Mutational analysis of a nanobody against putative XRE family transcriptional regulator 1

The target is putative XRE family transcriptional regulator 1: MTKTTMTTSSKGESKMNAKGKTIKKLRKYRLDRGLTIYSLADKLGVNFSTVSYWETGEKFPRRQKLEELEDLFDVGYRELFKDLTQEEIEELDRYKNVENKRVDE

The starting binder is a nanobody, numbered sequentially along its chain: QVQLQESGGGLVQAGGSLRLSCAASGSNLSLYILGWYRQAPGKEREFVAGIISSGSTDYADSVKGRFTISRDNDTVYLQMNSLKPEDTAVYYCAAINLYLGFGGGEADYWGQGTQVTVSS

All structures and effects on binding described here are computed predictions, not measurements.

1. G to Q at position 101, in the binder's CDR3, appears detrimental to predicted binding. In the starting design, which is the first reference, G101 lies just within reach of target R27, I37 and S52. The mutant cannot be placed reliably on the target, possibly because the loop needs the small size or backbone freedom of glycine. G101 is retained.

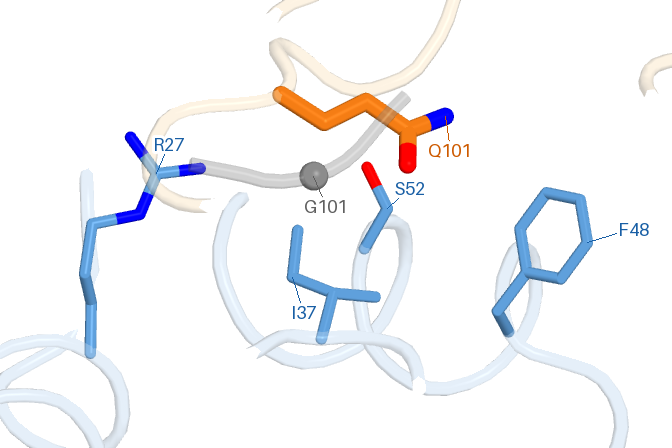
G to Q at position 101, with the old side chain in gray, the new one in orange, and target R27, I37, F48 and S52 in blue. These views use one predicted model apiece and draw its polar contacts as dashes; only those that persist from model to model count as bonds in the text.

2. If L were changed to V at position 100 in CDR3, predicted binding would probably be about the same. The pose shifts, but both residues rest against target K96 and form a backbone hydrogen bond with target R27. Neither contact seems to need the extra length of leucine. The reference is unchanged.

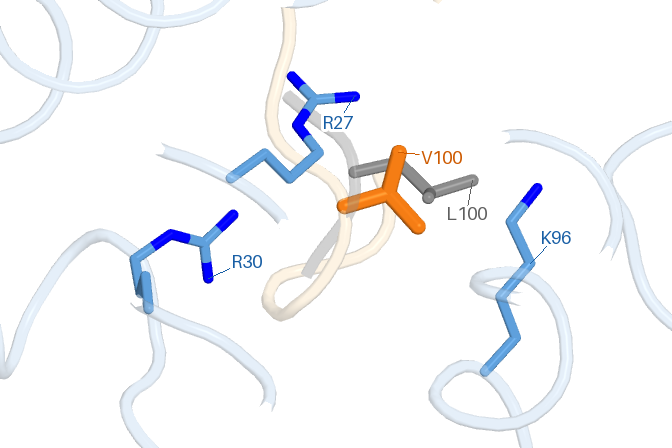
L to V at position 100 near target R27, R30 and K96, with the old binder overlaid on the new pose.

3. Checked in silico, A to P at position 107 in CDR3 looks neutral. Neither residue has a persistent contact with the target. The binder repositions and loses the hydrogen bond from its G104 backbone to target E58, at no evident cost. The reference keeps A107.

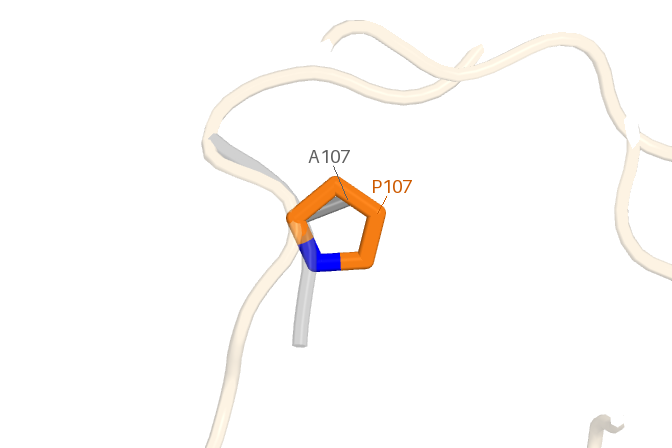
A to P at position 107, with no target residue close enough to be drawn.

4. After L to V at position 31 (CDR1), D to E at position 58 (CDR2) and L to E at position 98 (CDR3), the modelled interface is plausibly less stable. In the reference, binder L31 grazes target N100, and binder D58 hydrogen-bonds to target F48 and S49. Binder L98 lies against target T36 and pairs backbones with target I37. The mutant has no dependable pose, so the loss cannot be traced to one mutation. None is kept.

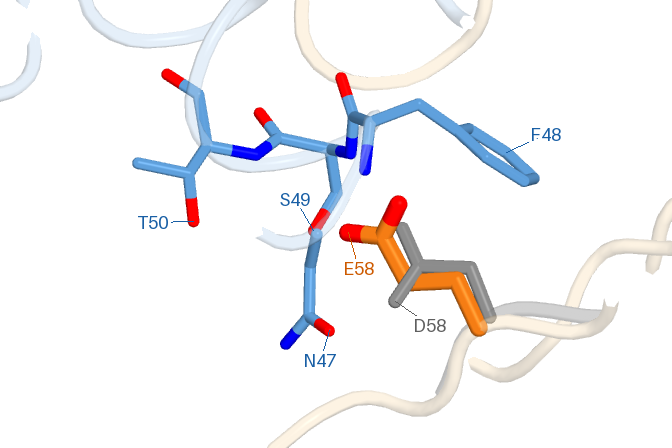
D to E at position 58, shown with target N47, F48, S49 and T50.

5. D to E at position 58 alone appears inconsequential for predicted binding. In a shifted pose, the longer glutamate still meets target N47 and F48 and bonds to the F48 backbone, but gives up the hydrogen bonds to S49. This tolerance suggests that the previous mutant suffers from position 31, position 98 or the combination. D58 stays.

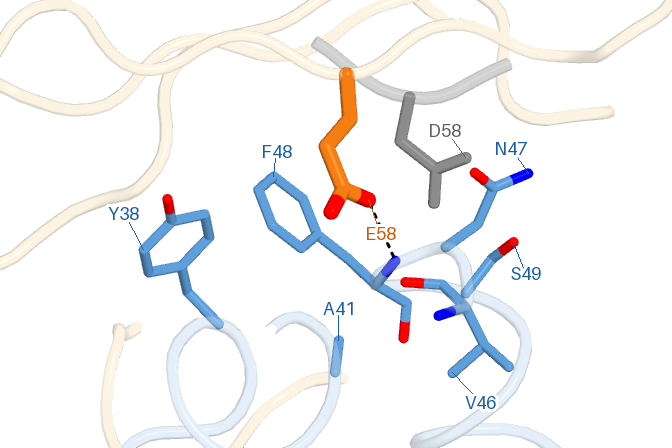
D to E at position 58, shown with target Y38, N47, F48 and S49.

6. With S to H at position 53 (CDR2), N to D at position 97 and G to M at position 104 (both CDR3), predicted binding would probably be little altered. Position 53 has no lasting target contact in either form. D97 trades a hydrogen bond to the backbone of target K96 for a salt bridge with that lysine. M104 loses the backbone bond to target E58 and only brushes T56. As the pose moves, binder F102 reaches target Y53. Gains and losses may cancel, and the reference stands.

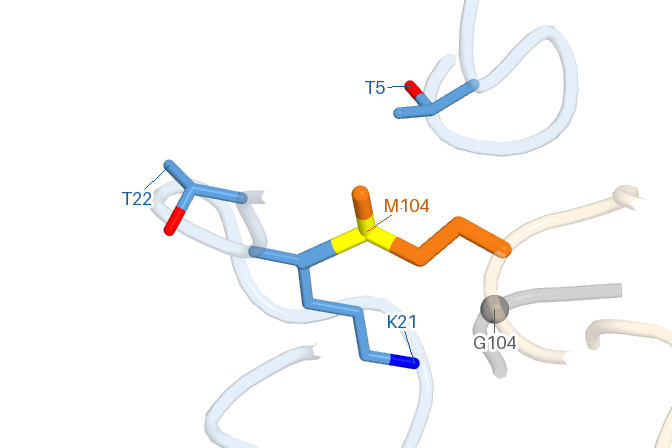
G to M at position 104 near target T5, K21 and T22, with the old binder overlaid on the new pose.

7. Tested together in silico, S to F at position 30 (CDR1), L to F at position 98 and E to N at position 106 (both CDR3) look like a downgrade. In the reference, binder S30 has no stable contact, L98 sits by target T36 and I37, and E106 forms salt bridges with target K21 and R27. The mutant's placement is uncertain. Loss of the negative charge or crowding by the ring at 98 could each contribute. All three mutations are dropped.

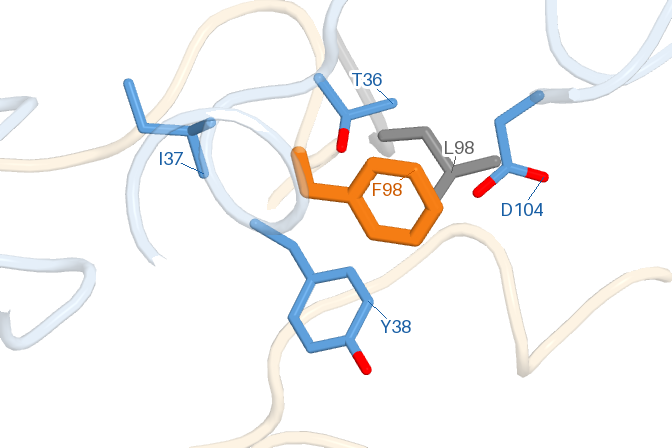
L to F at position 98, shown with target T36, I37, Y38 and D104.

8. The modelled interface after Y to F at position 59 in CDR2 is plausibly as stable as before. The pose shifts and a marginal contact with target N47 disappears, suggesting that the tyrosine hydroxyl contributes little. The reference keeps Y59.

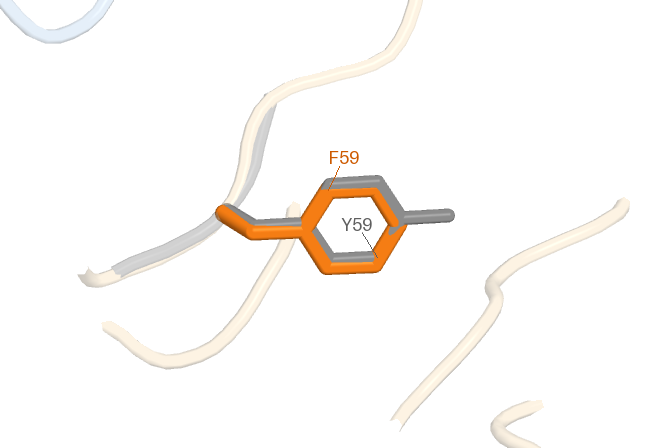
Y to F at position 59, with no target residue near enough to show.

9. Together, S to N at position 56 (CDR2), L to P at position 98 and L to G at position 100 (both CDR3) appear beneficial to predicted binding. N56 comes lightly against target F48. P98 preserves the contact with target T36 and the backbone pairing with I37, and adds packing against Y38. G100 leaves target K96, and its backbone bond moves from R27 to R30. In the adjusted pose, binder I33, I52 and D58 gain packing against target Y38, F48 and S49, respectively. Proline may stiffen the loop while glycine lets it turn, but no mutation's share is isolated. This mutant becomes the reference.

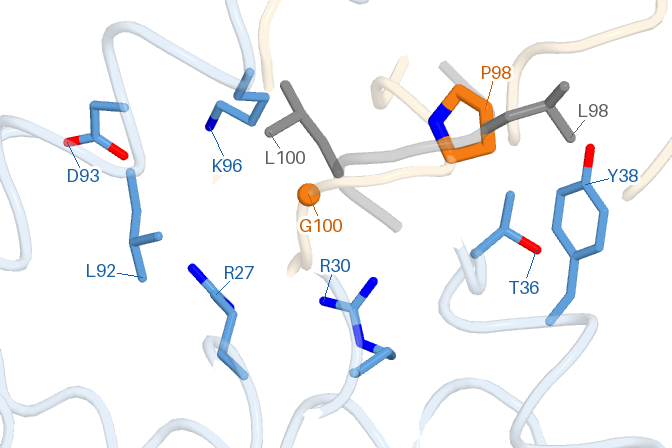
L to P at position 98 and L to G at position 100, shown with target R27, R30, T36, Y38 and K96.

10. If G were changed to Q at position 103 in CDR3, predicted binding would probably be unaffected. Glutamine hydrogen-bonds to target S52, as the glycine backbone does, and also leans on T56. However, binder I33 and F102 lose their packing against target I37, and binder D58 loses its packing against S49, which may offset the gain. G103 is retained.

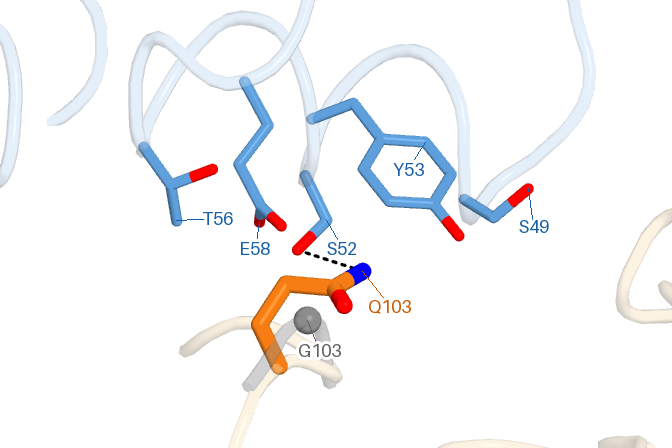
G to Q at position 103, shown with target S49, S52, Y53, T56 and E58.

11. Checked in silico, G to D at position 50 (CDR2), Y to V at position 99 and G to T at position 104 (both CDR3) look like a large downgrade. In the reference, binder G50 borders target F48, Y99 covers target L31, L35 and T36, and the G104 backbone bonds to target E58. No reliable pose emerges for the mutant. Valine may be too short to replace the tyrosine ring, and aspartate may put a charge against nonpolar F48, but these causes are not separated. The reference stands.

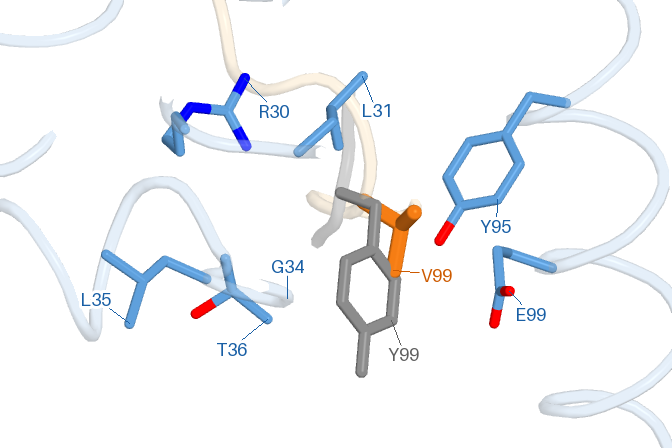
Y to V at position 99, shown with target R30, L31, L35 and T36.

12. After A to P at position 107, now made in the reference carrying N56, P98 and G100, the modelled interface is plausibly more stable. Position 107 still has no persistent target contact. Binder E106 exchanges its salt bridge with target K21 for one with K96, while binder G103 and G104 lose their backbone bonds to target S52 and E58. These contacts do not clearly explain the gain. Since the same mutation is neutral in mutant 3, proline may favor a shape specific to the altered CDR3. P107 joins the reference.

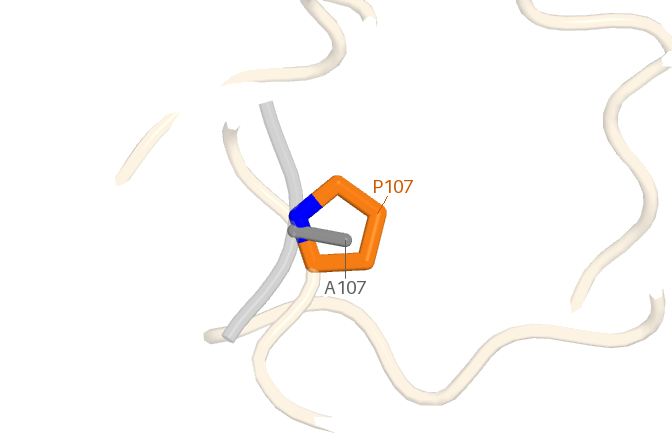
A to P at position 107, with no target residue within drawing range.

13. G to W at position 101 in CDR3 appears strongly detrimental to predicted binding. The glycine makes only glancing contact with target R27 and S52, and the tryptophan mutant has no well-defined position on the target. As glutamine is also unfavorable here, the loop probably lacks room for a large side chain or needs a conformation easiest for glycine. G101 stays.

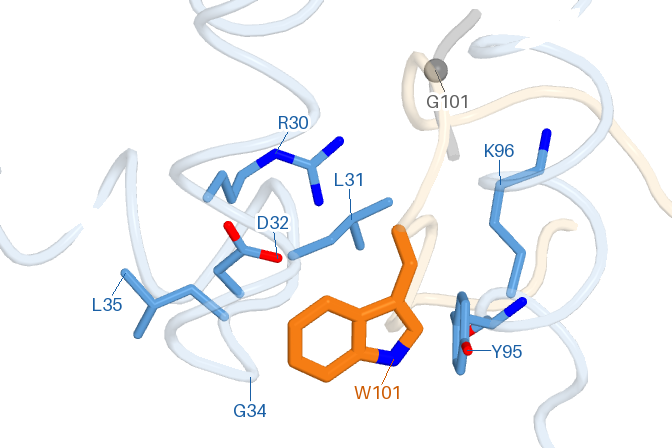
G to W at position 101, shown with target R30, L31, L35, Y95 and K96.

14. If I were changed to Q at position 52 in CDR2, predicted binding would probably be severely compromised. Both residues lie against target Y38 and F48, so a change of partners does not account for the loss. A polar amide presumably suits these aromatic rings much less well than a branched hydrocarbon does. I52 is retained.

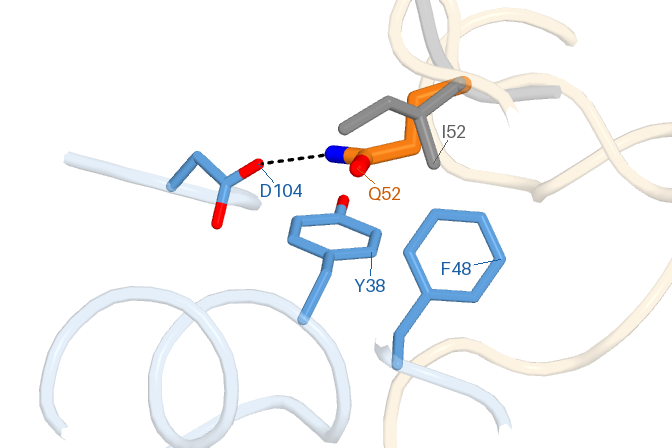
I to Q at position 52, shown with target Y38, F48 and D104.

15. Evaluated in silico, F to I at position 102 in CDR3 looks like a large upgrade. Isoleucine maintains the packing against target F48, S49 and S52 and the backbone bond to S52, while exchanging contact with I37 for Y53. The smaller, branched side chain may fit this helical surface more closely, although the exchange alone hardly explains the size of the gain. This mutant becomes the reference.

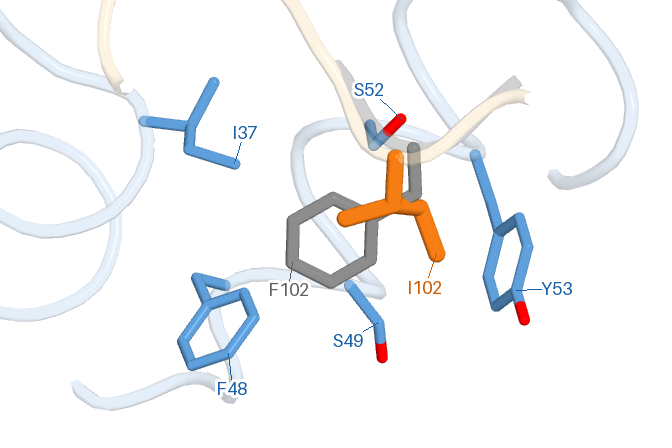
F to I at position 102, shown with target I37, F48, S49, S52 and Y53.

16. After S to G at position 27 (CDR1), Y to D at position 99 and E to D at position 106 (both CDR3), the modelled interface is plausibly far less stable. In the reference, binder S27 hydrogen-bonds to target E99, binder Y99 lies across target L31, L35, T36 and K101, and binder E106 pairs with target R27. The mutant cannot be positioned with confidence. Glycine removes a hydroxyl, D99 replaces a ring with a charge beside two leucines, and D106 has a shorter reach. Any of these may contribute, and none is kept.

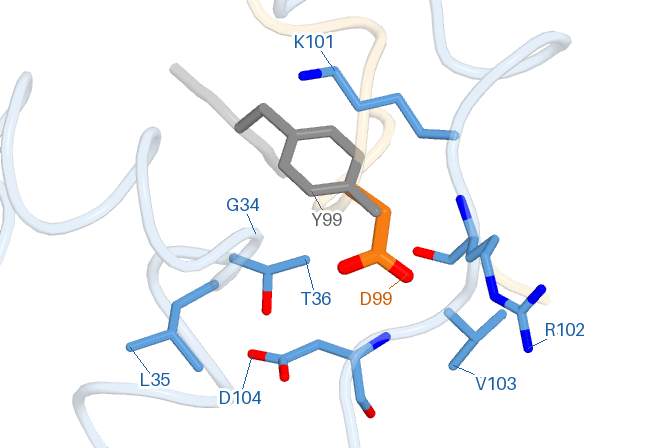
Y to D at position 99, shown with target G34, L35, T36 and K101.

The best design is mutant 15, which has a confidently modelled interface and is predicted to bind far better than the start. It carries S to N at position 56, L to P at position 98, L to G at position 100, F to I at position 102 and A to P at position 107.

Its sequence is: QVQLQESGGGLVQAGGSLRLSCAASGSNLSLYILGWYRQAPGKEREFVAGIISSGNTDYADSVKGRFTISRDNDTVYLQMNSLKPEDTAVYYCAAINPYGGIGGGEPDYWGQGTQVTVSS

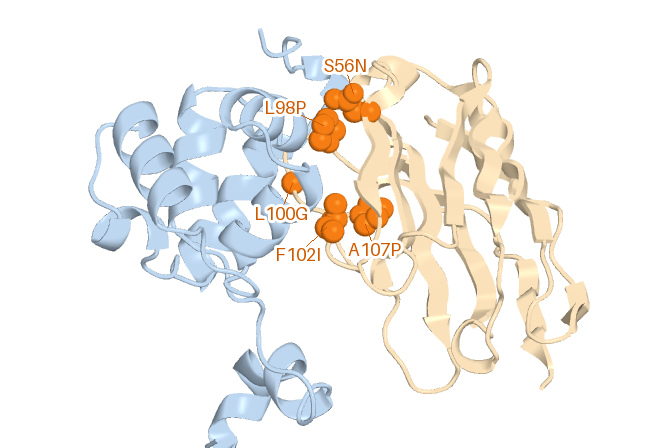
The whole final complex, with the target in pale blue, the binder in pale orange and the side chains that differ from the start as orange spheres.

The predictions favor nonpolar side chains against target I37, Y38, F48 and Y53, supplied by binder I33, I52, P98 and I102. Single mutations give the clearest evidence: isoleucine is strongly preferred to glutamine at 52 and to phenylalanine at 102. Around this patch, the favored binder places an acidic residue at 58, either D or E, against target N47 and F48, and pairs E106 with target R27. Its Y99 covers target L31, L35 and T36.

In CDR3, the predictions favor a proline- and glycine-rich loop whose backbone hydrogen-bonds to target R30, I37 and S52. P98 and G100 are supported only as a set with N56, and P107 helps only once that set is present. The changes to avoid are a large side chain in place of G101 and a polar one at 52. Replacing the ring at 99, altering E106 or putting E or F at 98 also looks risky, although that evidence comes solely from combined mutations.